Designing a minibinder against carboxyvinyl-carboxyphosphonate phosphorylmutase

An arginine stood out at the binding site, a positive charge on a helix amid largely nonpolar side chains. The target was carboxyvinyl-carboxyphosphonate phosphorylmutase from Pseudomonadota, possibly just one domain of it, and the binder was 69 residues long. All structures and outcomes here were computed, with a model scoring each interface, and none was measured.

Target sequence: MAPTFPNPMADRLRALIAKNELIKMPCCFDGLSARLIEQAGFDLTFLSGFGASASRLGAPDTGLMSYGEVLDQARNAMQPLNIPMIADGDTGYGNQMNIVRTVAGFAQAGCAAVGFR

Starting binder: MEIDLEKPITIEELMKILEEKAKDVPVGEIVPVTLHIKAPDGKRYRIDALYVPTSPDGEGELLQFADLN

In the starting model, binder Asp48 and Asp67 formed salt bridges with that arginine, target Arg14. The binder's fourth strand paired with the target strand carrying Val114 and Phe116, while its helix and neighbouring strands covered target Ile99, Val100 and Val103. Each variant changed the binder and was compared with the incumbent, the best design so far.

The first variant changed proline 8 to serine, phenylalanine 65 to leucine, alanine 66 to methionine and aspartate 67 to asparagine, and was far inferior by the score. No reliable pose emerged. Phe65 had covered target Leu13, Arg14 and Ile17, and Ala66 had fitted against target Ala107 and Ala112. Lost packing, crowding or the missing charge at 67 could each have contributed.

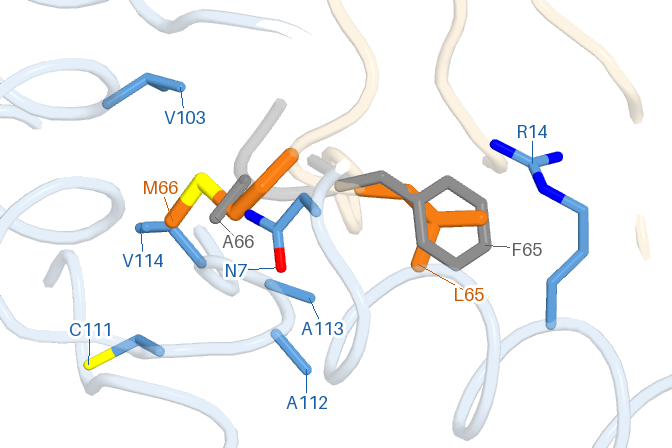
Alanine 66 to methionine and phenylalanine 65 to leucine near target Arg14, Ala112 and Ala113, with old side chains gray, new ones orange and target residues blue. Here and below, any dashes link polar atoms that lie close in one sampled model; the text counts only contacts that most of the models share.

Changing leucine 63 to arginine made binding less likely, by the model. Leucine had rested on target Ile86 and Ala113, whereas arginine only grazed Met25, Ile86, Val114 and Gly115. This nonpolar patch probably offered a charge little compensation for leaving water.

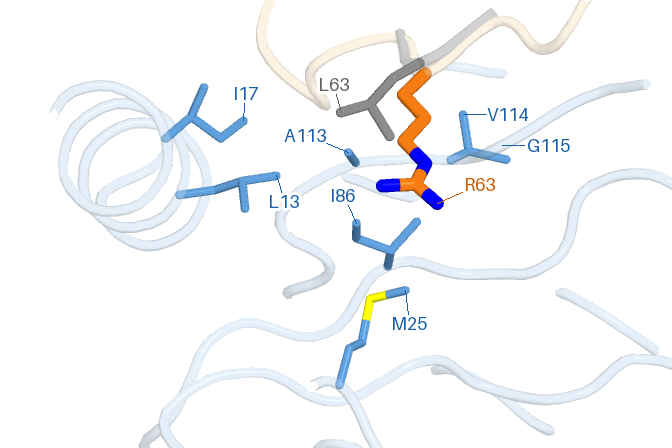
Leucine 63 to arginine, with target Met25, Ile86 and Ala113.

Alanine 39 to methionine was superior by the score and became the incumbent. Alanine, in the second strand, had made no lasting target contact, but methionine reached target Val100. The added hydrophobic packing apparently outweighed binder Leu68 losing touch with target Val103.

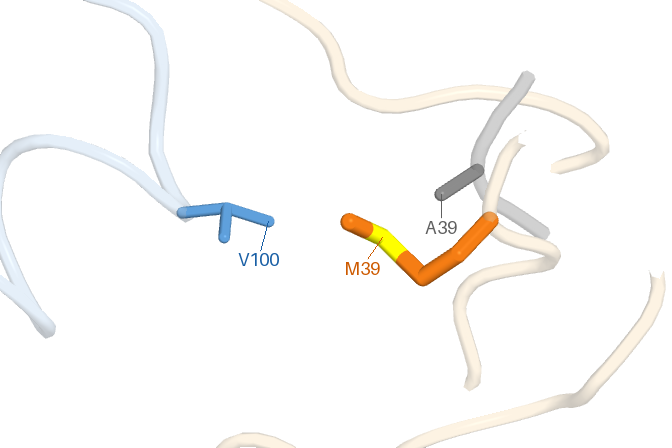
Alanine 39 to methionine, with target Val100.

Isoleucine 9 to proline left the score about level and was not kept. Both loop residues packed against target Ile99 and hydrogen-bonded to its backbone, which proline can still do through its carbonyl. Binder Pro8 gained target Asn98, while the binder helix lost backbone bonds to target Asn95 and Met97.

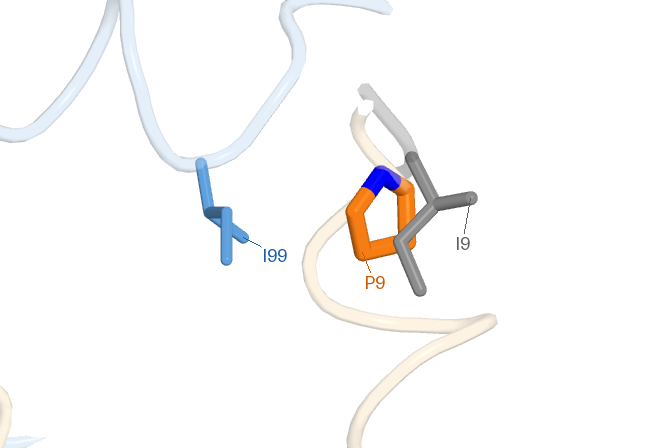
Isoleucine 9 to proline, with target Ile99.

With leucine 5 to tyrosine, glutamate 61 to glutamine, phenylalanine 65 to glutamine and leucine 68 to alanine, the model rated binding far less likely. It could not place the binder with confidence. Leu5 had only brushed the target, but Glu61 had touched target Arg117 and Leu68 target Phe5. Losing the Phe65 ring again accompanied a collapse, though its share was not isolated.

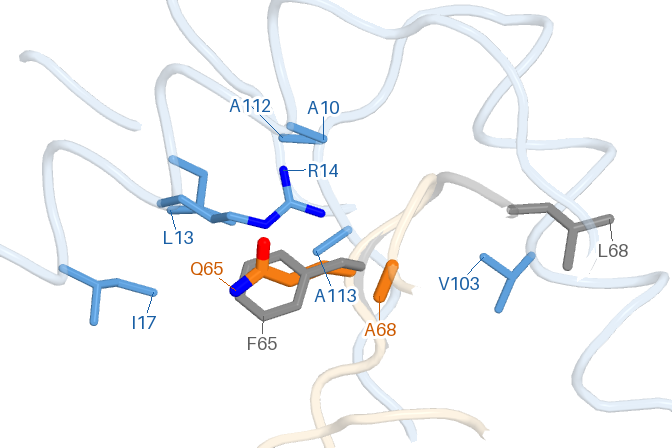
Phenylalanine 65 to glutamine and leucine 68 to alanine, with target Leu13, Arg14, Ile17 and Val103.

Leucine 50 to glutamine, in the third strand, scored as inferior. Glutamine still lay against target Ile17, perhaps a poorer partner for an amide. Contacts also shifted at a distance, with backbone bonds to target Ile99 and Asn95 lost and packing on Phe116 gained, so the cause was uncertain.

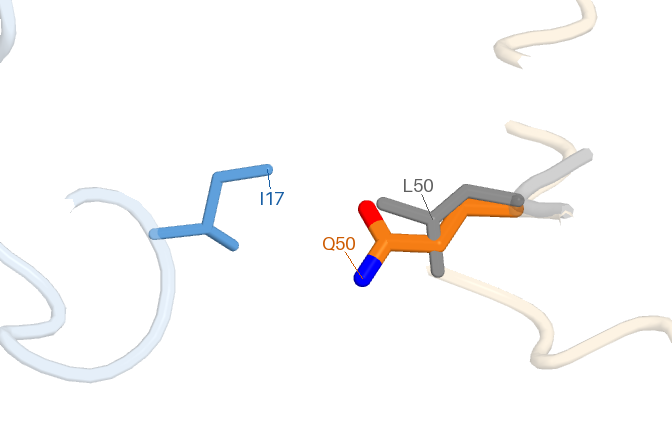
Leucine 50 to glutamine, with target Ile17.

Leucine 50 to methionine made no real difference to the score, and leucine stayed. Methionine preserved the contact with target Ile17, suggesting that either nonpolar chain served.

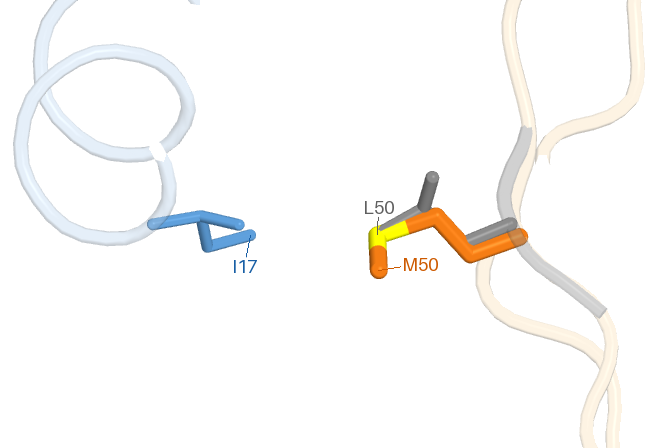
Leucine 50 to methionine, with target Ile17.

Proline 8 to glutamine, leucine 62 to arginine, leucine 63 to methionine and aspartate 67 to alanine together proved far inferior by the score. The binder shifted on the target. Position 62 lost its packing and backbone bond with target Phe116, and position 67 its salt bridge to target Arg14. New contacts, including a hydrogen bond from Gln8 to target Asn98, evidently did not compensate.

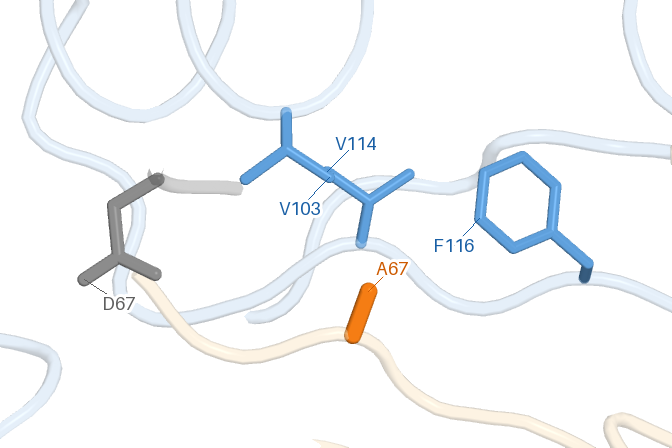
Aspartate 67 to alanine, with the old binder laid onto the new pose, near target Val103, Val114 and Phe116.

The next variant combined isoleucine 9 to proline, isoleucine 37 to valine, leucine 50 to glutamine and glutamine 64 to leucine. It was more likely to bind, by the model, and all four changes passed into the incumbent. Gln64 had hydrogen-bonded to target Thr102 and the backbone of Ile99. Leucine gave up those bonds, packed between target Val103 and Phe116, and kept the strand pairing with Val114.

Meanwhile, Val37 met target Val100 instead of Ile99, Gln50 only skimmed target Ile17, and binder Ala66 gained target Phe106. Since Pro9 alone had been neutral and Gln50 alone unfavorable, a nonpolar residue at 64 was a plausible source of the gain, though it was never tested singly.

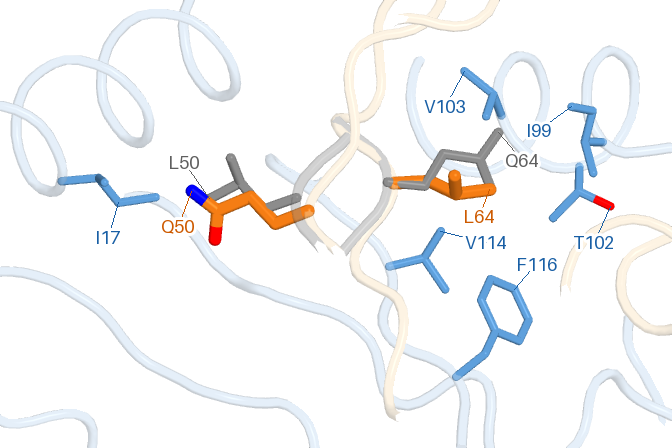
Glutamine 64 to leucine and leucine 50 to glutamine, with target Ile17, Thr102, Val103 and Phe116.

Glutamate 19 to lysine scored much like the incumbent and was dropped. Neither residue at this helix position held a target contact, which probably explained why reversing the charge mattered so little.

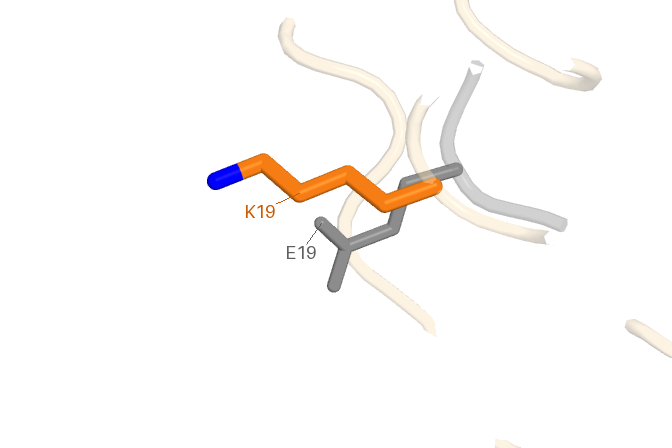
Glutamate 19 to lysine, with no target residue close enough to be drawn.

A variant with isoleucine 11 to leucine, glutamate 12 to alanine, tyrosine 45 to glutamine and leucine 63 to phenylalanine was less likely to bind, by the model. Leu11 kept target Phe116 but lost Gly92 and Ile99, and Ala12 could not hydrogen-bond to target Asn95. Position 45 traded target Val100 for Pro3, and position 63 traded target Ile86 for Ile17. Thinner cover over Ile99 and Val100 may have been the cost.

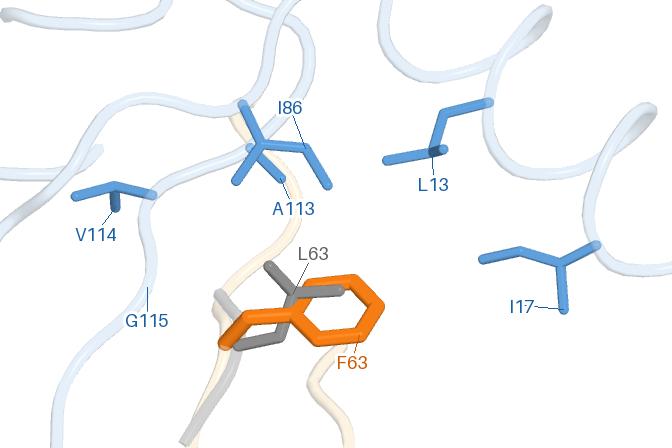
Leucine 63 to phenylalanine, with target Ile17, Ile86 and Ala113.

Alanine 66 to tryptophan was, on its own, far inferior by the score. Alanine had nestled against target Phe106, Ala107 and Ala112, with a backbone bond to Ala112. Tryptophan lost that bond and lay toward target Phe5, Val100, Val103 and Ala104. Binder Asp48 also lost target Arg14, and binder Phe65 lost target Ile17. The ring seemed too large for the alanine's niche, so its wider contacts came at its neighbours' expense.

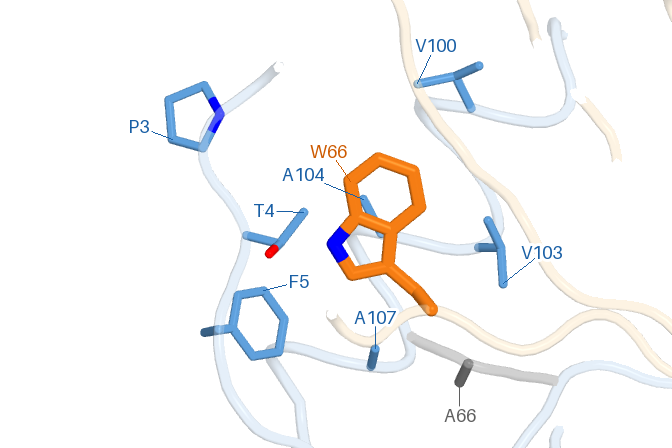
Alanine 66 to tryptophan, with target Phe5, Val100, Val103 and Ala107.

Threonine 10 to asparagine, isoleucine 11 to methionine, leucine 64 to phenylalanine and leucine 68 to tyrosine jointly lowered the modelled likelihood of binding. Asn10 added a hydrogen bond to the backbone of target Asn95, and Phe64 reached target Ile99. However, Met11 lost that same Ile99, and Tyr68 left target Val100 and Val103 for Pro3 and Thr4. The larger rings may have disturbed a close fit.

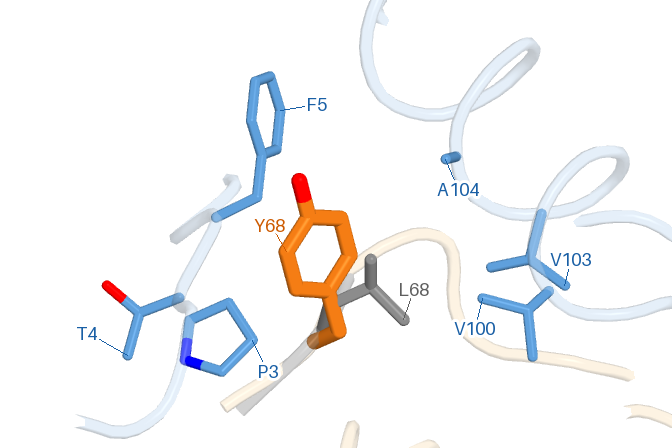
Leucine 68 to tyrosine, with target Pro3, Thr4, Phe5, Val100 and Val103.

Proline 9 to isoleucine, methionine 39 to alanine, tyrosine 51 to phenylalanine and leucine 64 to glutamine gave an inferior score. Position 51 stayed clear of the target, Ala39 managed to touch target Val100, and Gln64 set a polar group against target Val103 and Phe116. Binder residues 9, 11 and 14 all lost target Ile99. This fitted a preference for leucine at 64 without proving it.

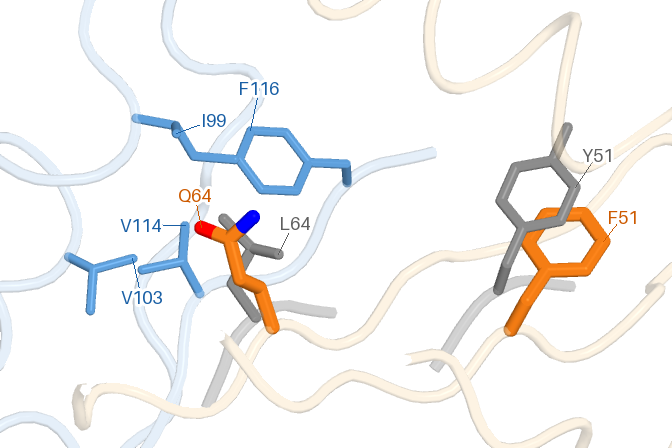
Leucine 64 to glutamine and tyrosine 51 to phenylalanine, with target Ile99, Val103 and Phe116.

After lysine 7 to arginine, binding was about as likely as before, by the model, and the incumbent stood. The change conserved the charge at a loop position that made no lasting target contact either way.

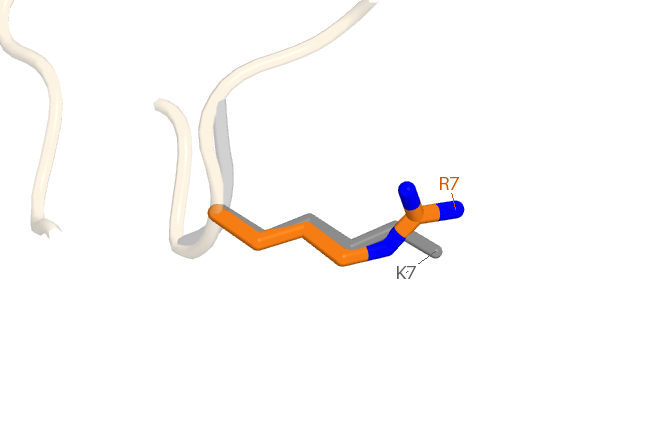
Lysine 7 to arginine, with no target residue near enough to show.

Leucine 35 to alanine, aspartate 48 to isoleucine, leucine 62 to tyrosine and leucine 68 to isoleucine made binding much less likely, by the model. No dependable pose remained to inspect. Leu35 had been marginal to the interface, but Asp48 had paired with target Arg14, Leu62 with target Phe116, and Leu68 with target Phe5 and the Val100 helix. Several anchors were thus altered at once.

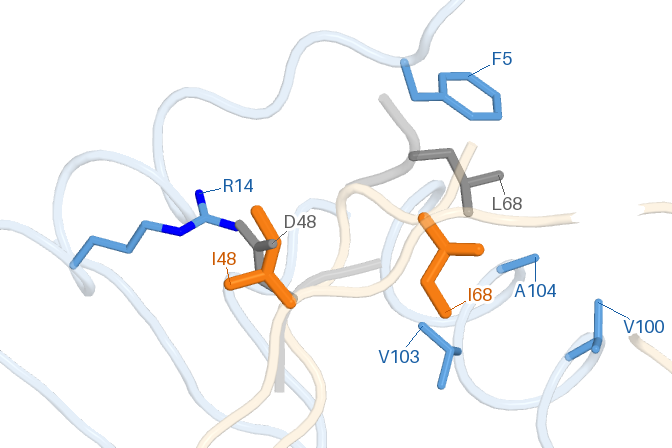
Leucine 68 to isoleucine and aspartate 48 to isoleucine, with target Phe5, Arg14, Val100 and Val103.

The score judged glutamate 12 to leucine, leucine 63 to methionine, leucine 64 to tryptophan and aspartate 67 to isoleucine a far inferior combination. Leu12 lost the hydrogen bond to target Asn95, Met63 lost target Ala113, and Ile67 could not pair with target Arg14. Trp64 spread onto target Ile99 and Val114, possibly crowding binder Leu68, which lost target Val100 and Val103.

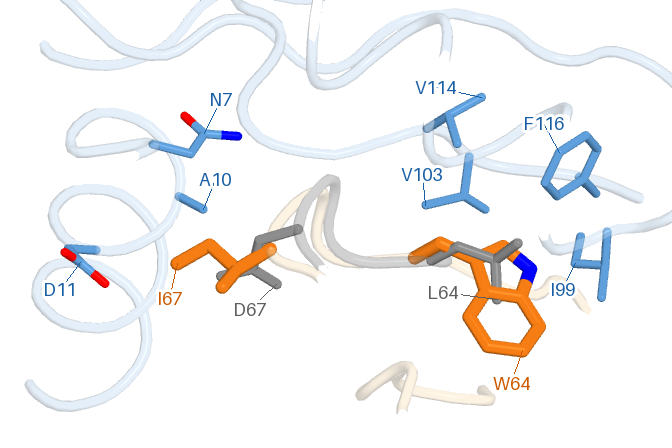
Leucine 64 to tryptophan and aspartate 67 to isoleucine, with target Ala10, Asp11, Val103 and Phe116.

Valine 37 to isoleucine was roughly equal by the score and was not adopted. Isoleucine retained target Val100 and added Ile99, to no evident benefit, suggesting that valine had contributed little to the earlier gain.

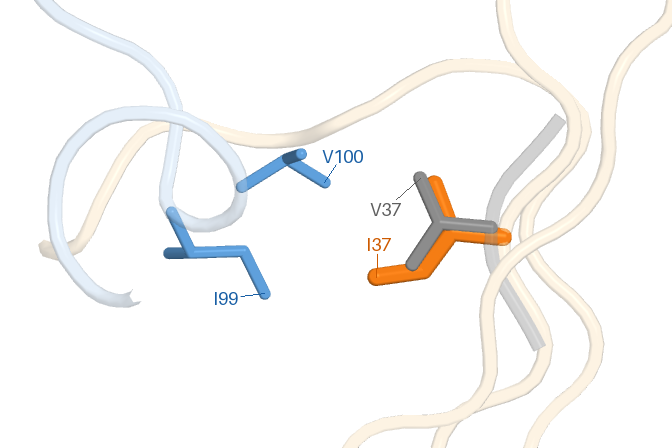
Valine 37 to isoleucine, with target Ile99 and Val100.

The best design overall carried Pro9, Val37, Met39, Gln50 and Leu64. It was superior to the start by the score, and its interface was predicted with confidence.

Final binder: MEIDLEKPPTIEELMKILEEKAKDVPVGEIVPVTLHVKMPDGKRYRIDAQYVPTSPDGEGELLLFADLN

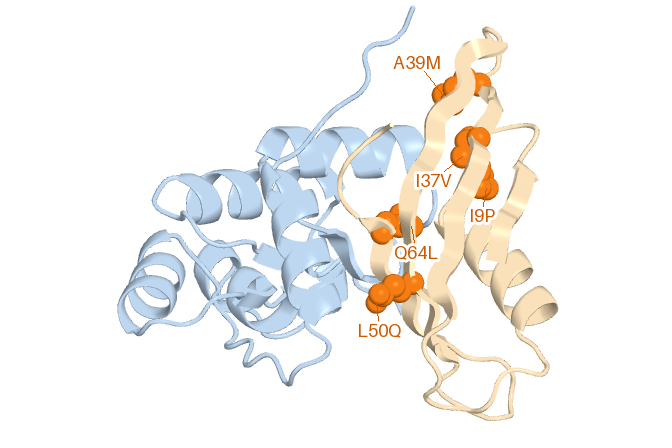
The whole final complex, target pale blue and binder pale orange, with side chains that differ from the start as orange spheres.

The predictions favored a binder that paired its backbone with target Ala112, Val114 and Phe116 and filled the adjoining nonpolar surface with well-sized side chains. That meant leucines at binder positions 62, 63, 64 and 68, phenylalanine at 65 over target Leu13 and Ile17, and a small alanine at 66. Binder Ile11 and Ile47 covered target Ile99, Met39 reached target Val100, and Asp48 and Asp67 balanced target Arg14.

Single changes supported methionine at 39 and argued against arginine at 63 and tryptophan at 66. Combined changes argued, less directly, against removing either aspartate, replacing Phe65, or putting aromatic rings at 64 and 68. Position 50 leaned nonpolar, although the best design tolerated glutamine there, and positions 7, 9, 19 and 37 accepted the single substitutions tried.